The starting design is a nanobody that meets its target with all three CDR loops, mainly CDR2 and CDR3. The target is an F5/8 type C domain-containing protein from Chloropicon, possibly just one domain of it. All structures and binding effects described here are computed, and none has been measured.

Target sequence: MTDYADQSRGTYVSMATCCDDRHPPESVIDGNPKTFWSTTGLFPQEIVLTLKDQTRISRVNFSSTGVQKLVVSRARDLQPLEFEKLYDTNLSQITGQMQQENKVISFEAKHIKFTIQSGWDNFAAVHKISLQ

Starting nanobody, numbered sequentially rather than by an antibody scheme: EVQLQASGGGLVQAGGSLRLSCAASRSISGIFVEGWYRQAPGKQRELVASIYLRGLTEYPDSVKGRFAISRDNAENTVYLQMNSLKPEDTAVYYCNTETLGEREFWGQGTQVTVSS

In CDR1, Phe32 rests against target Lys34 and Phe36. In CDR2, Tyr52, Leu56 and Glu58 gather around that lysine, while Leu53 and Arg54 reach target Met98 and His127. In CDR3, Leu100 sits in a largely nonpolar patch formed by target Phe36, Thr65, Phe123, Ala125 and His127, and Glu102 engages target Arg22 and His23. This design is the first parent sequence, meaning the best so far, on which mutations are made and against which they are judged.

Round 1 combines p.Leu100Phe and p.Glu102Asp, for a large predicted loss. The variant has no reliable pose, so its contacts cannot be read. A phenyl ring may crowd the patch that holds Leu100, but the acid facing target Arg22 is shortened at the same time, and the effects cannot be separated.

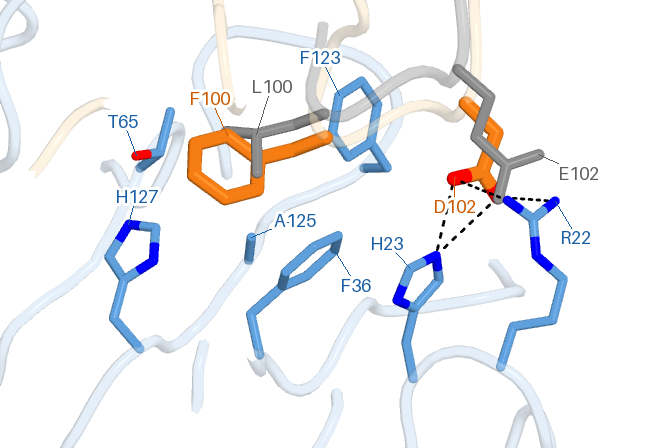
Mutations p.Leu100Phe and p.Glu102Asp near target Arg22, His23, Phe36 and Phe123, with old side chains gray, new ones orange and target residues blue. Only one of the repeated predictions is pictured each time, with dashes for its possible hydrogen bonds; a bond that most other predictions lack is treated as absent in the text.

Round 2, with p.Ser27Gln and p.Leu53Glu, underperforms in silico. The pose shifts: Glu53 lies against target Phe123, whereas Leu53 met Met98 and His127. Gln27 also gives up the serine's faint touch on target Thr95. A carboxylate plausibly makes a poor neighbor for the methionine.

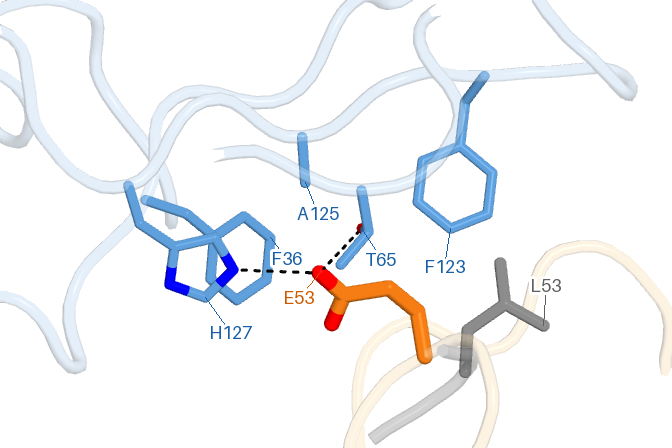
Mutation p.Leu53Glu with target Phe36, Phe123 and His127, the old binder overlaid on the new pose.

Round 3 pairs p.Leu56Val with p.Leu100Phe and is computed to be strongly unfavorable. No dependable binding mode emerges. Valine may be too short to cover target Pro33 and Lys34 as Leu56 does. Phe100 has now appeared in two heavy losses, which casts suspicion on it without isolating it.

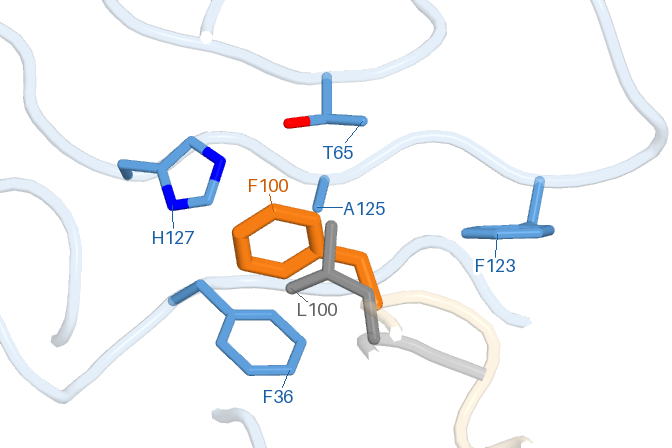
Mutation p.Leu100Phe among target Phe36, Thr65, Phe123, Ala125 and His127.

In round 4, p.Leu53Phe and p.Glu102Met are expected to reduce affinity sharply. The nanobody cannot be placed with confidence. Methionine lacks the charge behind Glu102's salt bridge to target Arg22, and phenylalanine asks for more room beside target Met98. Either could be responsible.

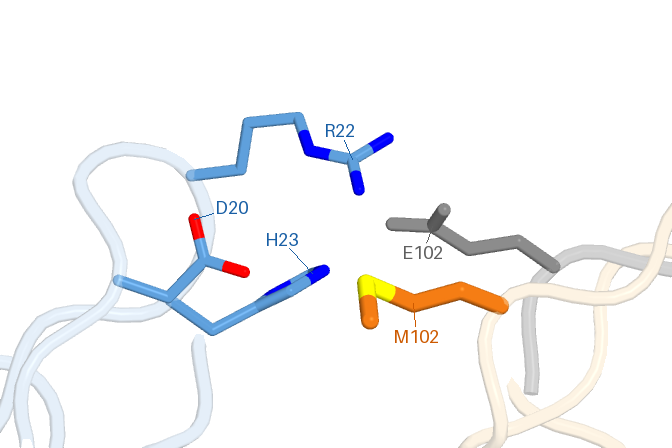
Mutation p.Glu102Met beside target Asp20, Arg22 and His23.

Round 5 brings p.Arg54Tyr and p.Leu56Met, and the predicted loss is large. The pose is again uncertain. Arg54 lies near the like charge of target Lys128, but it also hydrogen-bonds to the backbone of target Asn32 and His127. Tyrosine would remove the repulsion yet probably miss those bonds, while Met56 alters the neighboring contact with target Pro33 and Lys34.

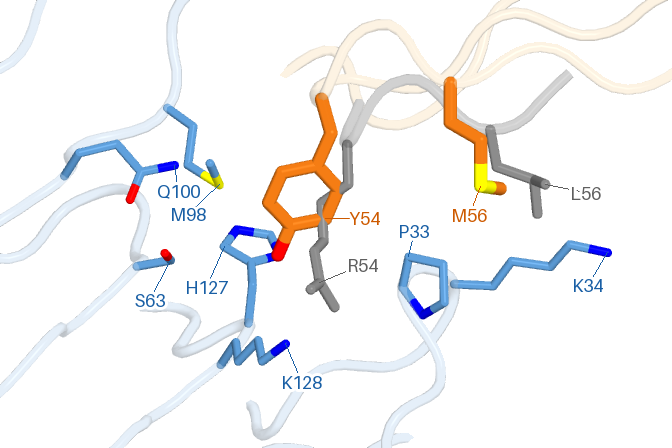
Mutations p.Arg54Tyr and p.Leu56Met near target Pro33, Lys34, Met98, His127 and Lys128.

With p.Gly101Leu and p.Glu102Asp, round 6 outperforms the parent sequence in silico. Gly101 only grazes target Phe123, whereas leucine settles against the ring. Asp102 keeps the salt bridge to target Arg22 and the hydrogen bond to His23, and now also presses against His23. Closer packing at either position could explain the result, and Asp102's presence here points further toward Phe100 as the trouble in round 1. Both mutations enter the parent sequence.

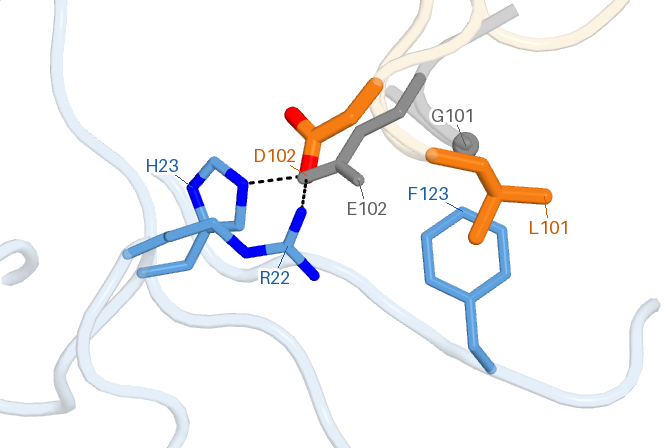
Mutations p.Gly101Leu and p.Glu102Asp with target Arg22, His23 and Phe123.

Round 7 introduces p.Leu53Tyr, p.Arg54His and p.Leu56Arg, which together are computed to be highly unfavorable. There is no trustworthy pose to inspect. Tyrosine adds bulk by target Met98, histidine lacks arginine's reach toward the target backbone, and Arg56 would bring positive charge toward target Lys34.

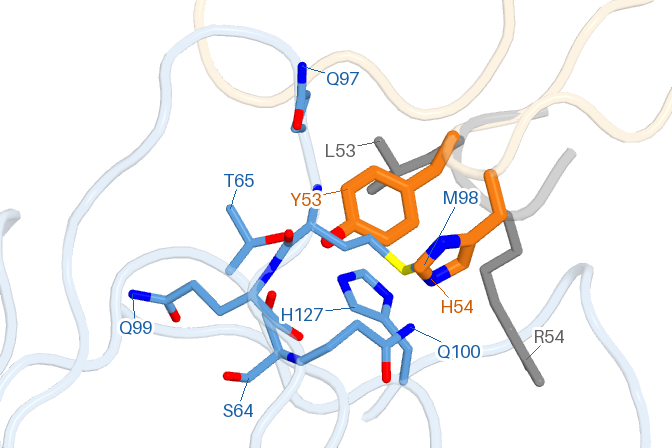
Mutations p.Leu53Tyr and p.Arg54His near target Gln97, Met98 and His127, the variant overlaid on the earlier design's pose.

Round 8 tests p.Glu58Trp with p.Leu100Asn and underperforms badly in silico. The complex is too uncertain to assign contacts. Tryptophan cannot replace Glu58's salt bridge with target Lys34, and asparagine offers a short polar group to the patch that leucine fills.

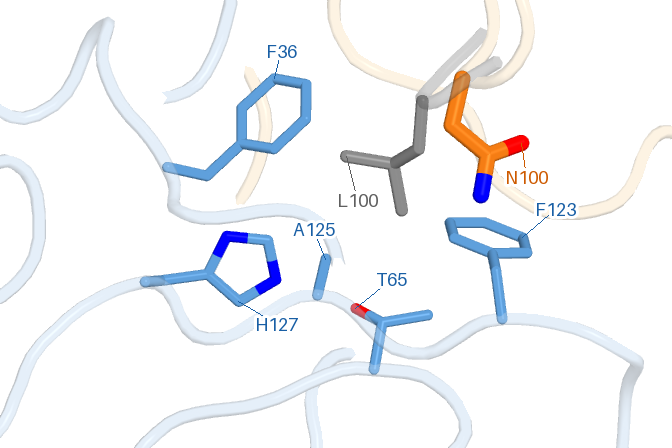
Mutation p.Leu100Asn among target Phe36, Thr65, Phe123, Ala125 and His127, the variant overlaid on the earlier design's pose.

The round 9 mutations, p.Ser27Ala, p.Leu100Gln and p.Leu101Asn, give a predicted loss. Gln100 keeps most of leucine's packing and adds hydrogen bonds to target Thr65 and His127, plus a backbone-mediated one with Ser38. Asn101 still meets target Phe123, while Ala27 loses the light contact with Thr95.

Elsewhere, binder Arg54 moves off target Lys128 but loses its bond to Asn32 and its contact with Pro33, and binder Asp102 approaches the like charge of target Asp20. Extra hydrogen bonds do not guarantee improvement, perhaps because burying polar groups means stripping away their water.

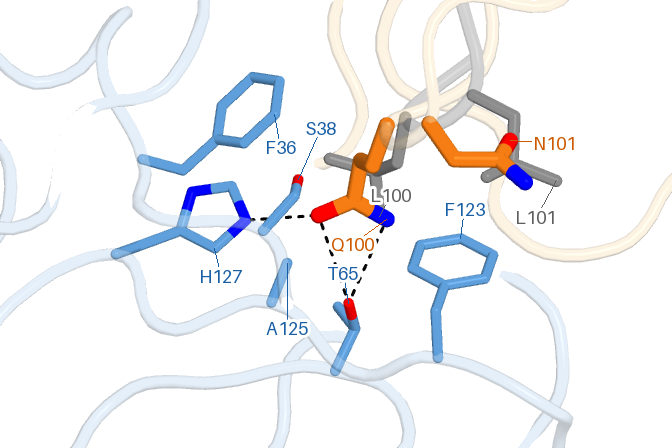
Mutations p.Leu100Gln and p.Leu101Asn with target Phe36, Ser38, Thr65, Phe123 and His127.

In round 10, p.Leu100Asp and p.Asp102Tyr are expected to reduce affinity greatly. No convincing pose is found. The pair would put a charge in the nonpolar patch while removing the one that complements target Arg22, and both changes are likely to be costly.

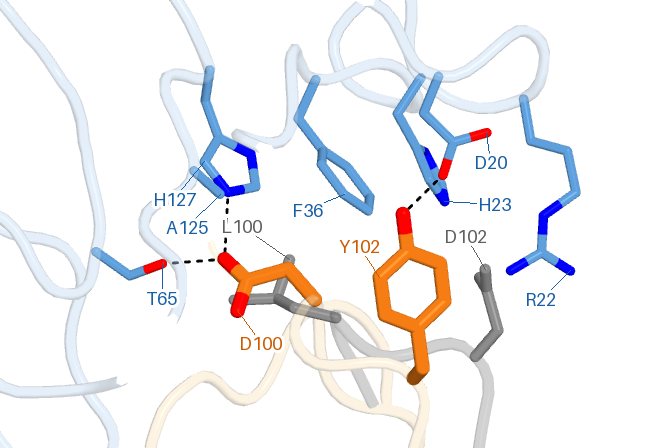
Mutations p.Leu100Asp and p.Asp102Tyr near target Arg22, His23, Phe36 and His127.

Round 11 makes p.Tyr52Trp, p.Leu53Ile and p.Leu100Gly, a combination computed to be very unfavorable. Its placement is unresolved. Glycine would leave the Leu100 site empty and loosen CDR3, a plausible cause, although the larger ring by target Lys34 and the altered branching by Met98 come with it.

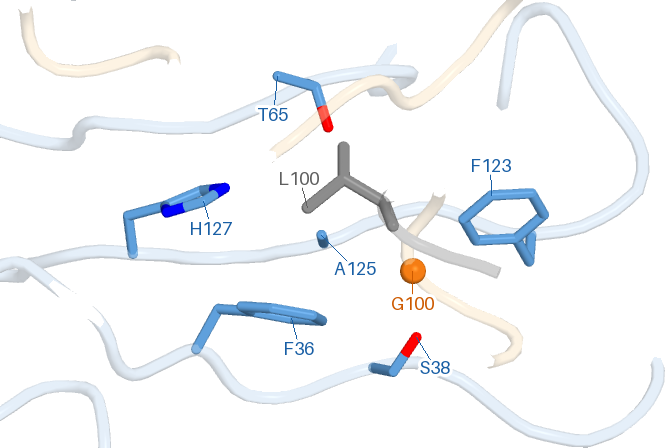
Mutation p.Leu100Gly with target Phe36, Thr65, Phe123, Ala125 and His127.

For round 12, p.Leu53Phe and p.Leu56Asn yield a large predicted loss. This variant also lacks a credible pose. Asparagine would offer less nonpolar surface to target Pro33 and Lys34. As in rounds 4 and 7, an aromatic residue at position 53 accompanies a steep decline, suggesting limited room there.

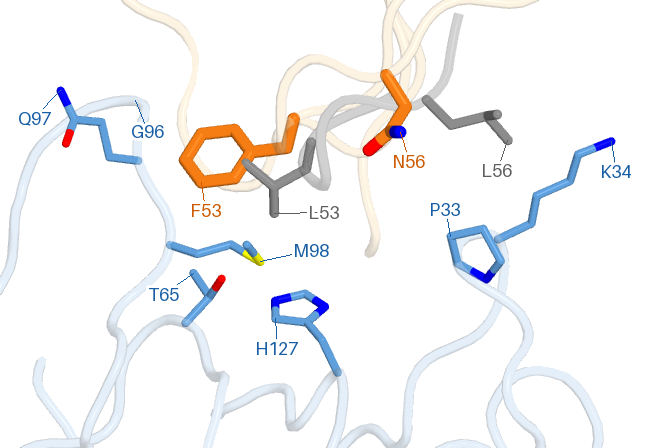
Mutations p.Leu53Phe and p.Leu56Asn near target Pro33, Lys34, Met98 and His127, the variant overlaid on the earlier design's pose.

Round 13 joins p.Phe32Tyr, p.Leu53Ser and p.Leu101Tyr, and it underperforms by a wide margin in silico. With the pose in doubt, the cause stays open. Tyr32 adds a hydroxyl near target Lys34 and Phe36, serine offers little surface to target Met98, and Tyr101 must fit a ring beside target Phe123.

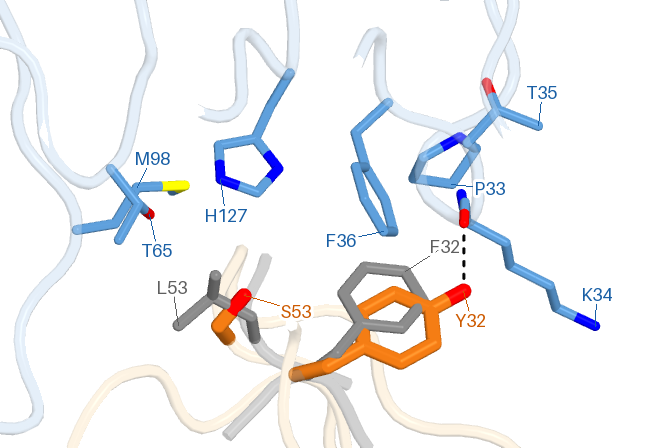
Mutations p.Phe32Tyr and p.Leu53Ser near target Lys34, Phe36, Met98 and His127.

Round 14 applies p.Arg26Phe, p.Ile28His and p.Leu53Ile, for a predicted gain. Ile53 covers target Met98 and His127 just as leucine does. Position 26 has no persistent target contact before or after, and His28 only brushes target Thr95 and Asp121. These contacts do not explain the gain, though they show that isoleucine can be accommodated and probably was not the main problem in round 11. All three mutations pass into the parent sequence.

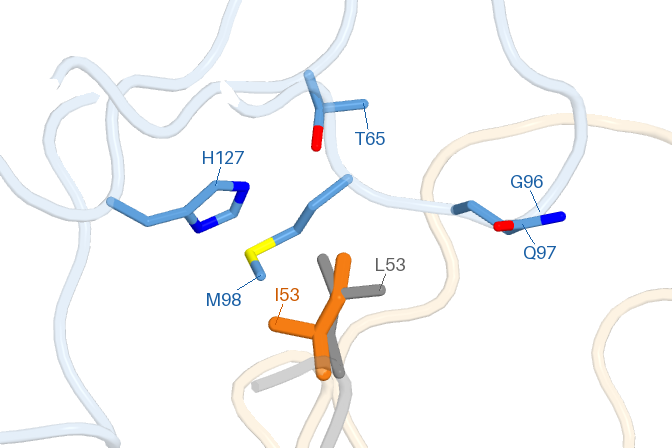
Mutation p.Leu53Ile beside target Thr65, Gln97, Met98 and His127.

In round 15, p.Ser27Asp, p.Tyr52Phe and p.Asp102Glu are computed to be unfavorable. Asp27 gains a hydrogen bond and closer contact with target Thr95, and Phe52 still lies on target Lys34. Glu102 retains the salt bridge to target Arg22 and the bond to His23 but no longer packs against the histidine. That mirrors round 6 and hints that the shorter acid fits better, although the other two mutations may contribute.

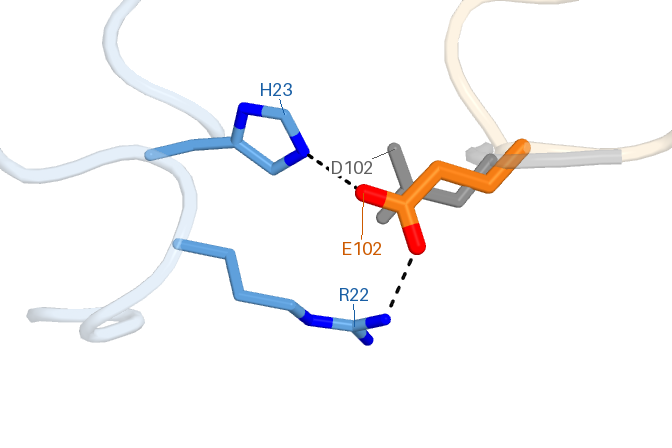
Mutation p.Asp102Glu with target Arg22 and His23.

The best design overall is the round 14 variant, carrying p.Arg26Phe, p.Ile28His, p.Leu53Ile, p.Gly101Leu and p.Glu102Asp. It greatly outperforms the start in silico, though its predicted interface is only moderately certain. In this model, binder Arg54 keeps its backbone bond to target Asn32 but not the one to His127, and framework Asn73 rests on target Gln97.

Final sequence: EVQLQASGGGLVQAGGSLRLSCAASFSHSGIFVEGWYRQAPGKQRELVASIYIRGLTEYPDSVKGRFAISRDNAENTVYLQMNSLKPEDTAVYYCNTETLLDREFWGQGTQVTVSS

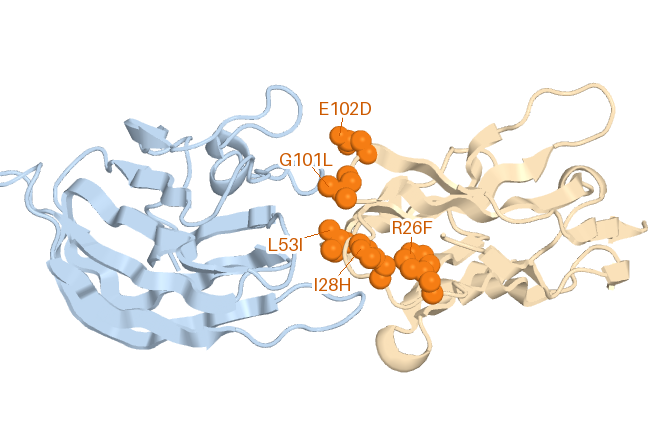
The whole final complex, with the target pale blue, the binder pale orange and side chains that differ from the start as orange spheres.

Because mutations always come in groups, the preferences of this target remain inferences. The predictions favor medium-sized aliphatic side chains on its nonpolar surfaces: Leu100 in the patch around target Phe36, Phe123 and Ala125, Leu101 against Phe123, and isoleucine or leucine at position 53 against Met98 and His127. They favor keeping binder Phe32, Tyr52 and Leu56 around target Lys34, and binder Arg54 for its reach to the target backbone. Acids suit the target's basic residues, with Glu58 facing Lys34 and position 102, probably best as aspartate, facing Arg22 and His23.

The predictions argue against aromatic or polar residues at positions 53 and 100, against shrinking Leu100 to glycine, and against giving up either salt bridge. Added hydrogen bonds alone are a poor guide here, since the favored designs preserve the nonpolar packing and charge pairing together.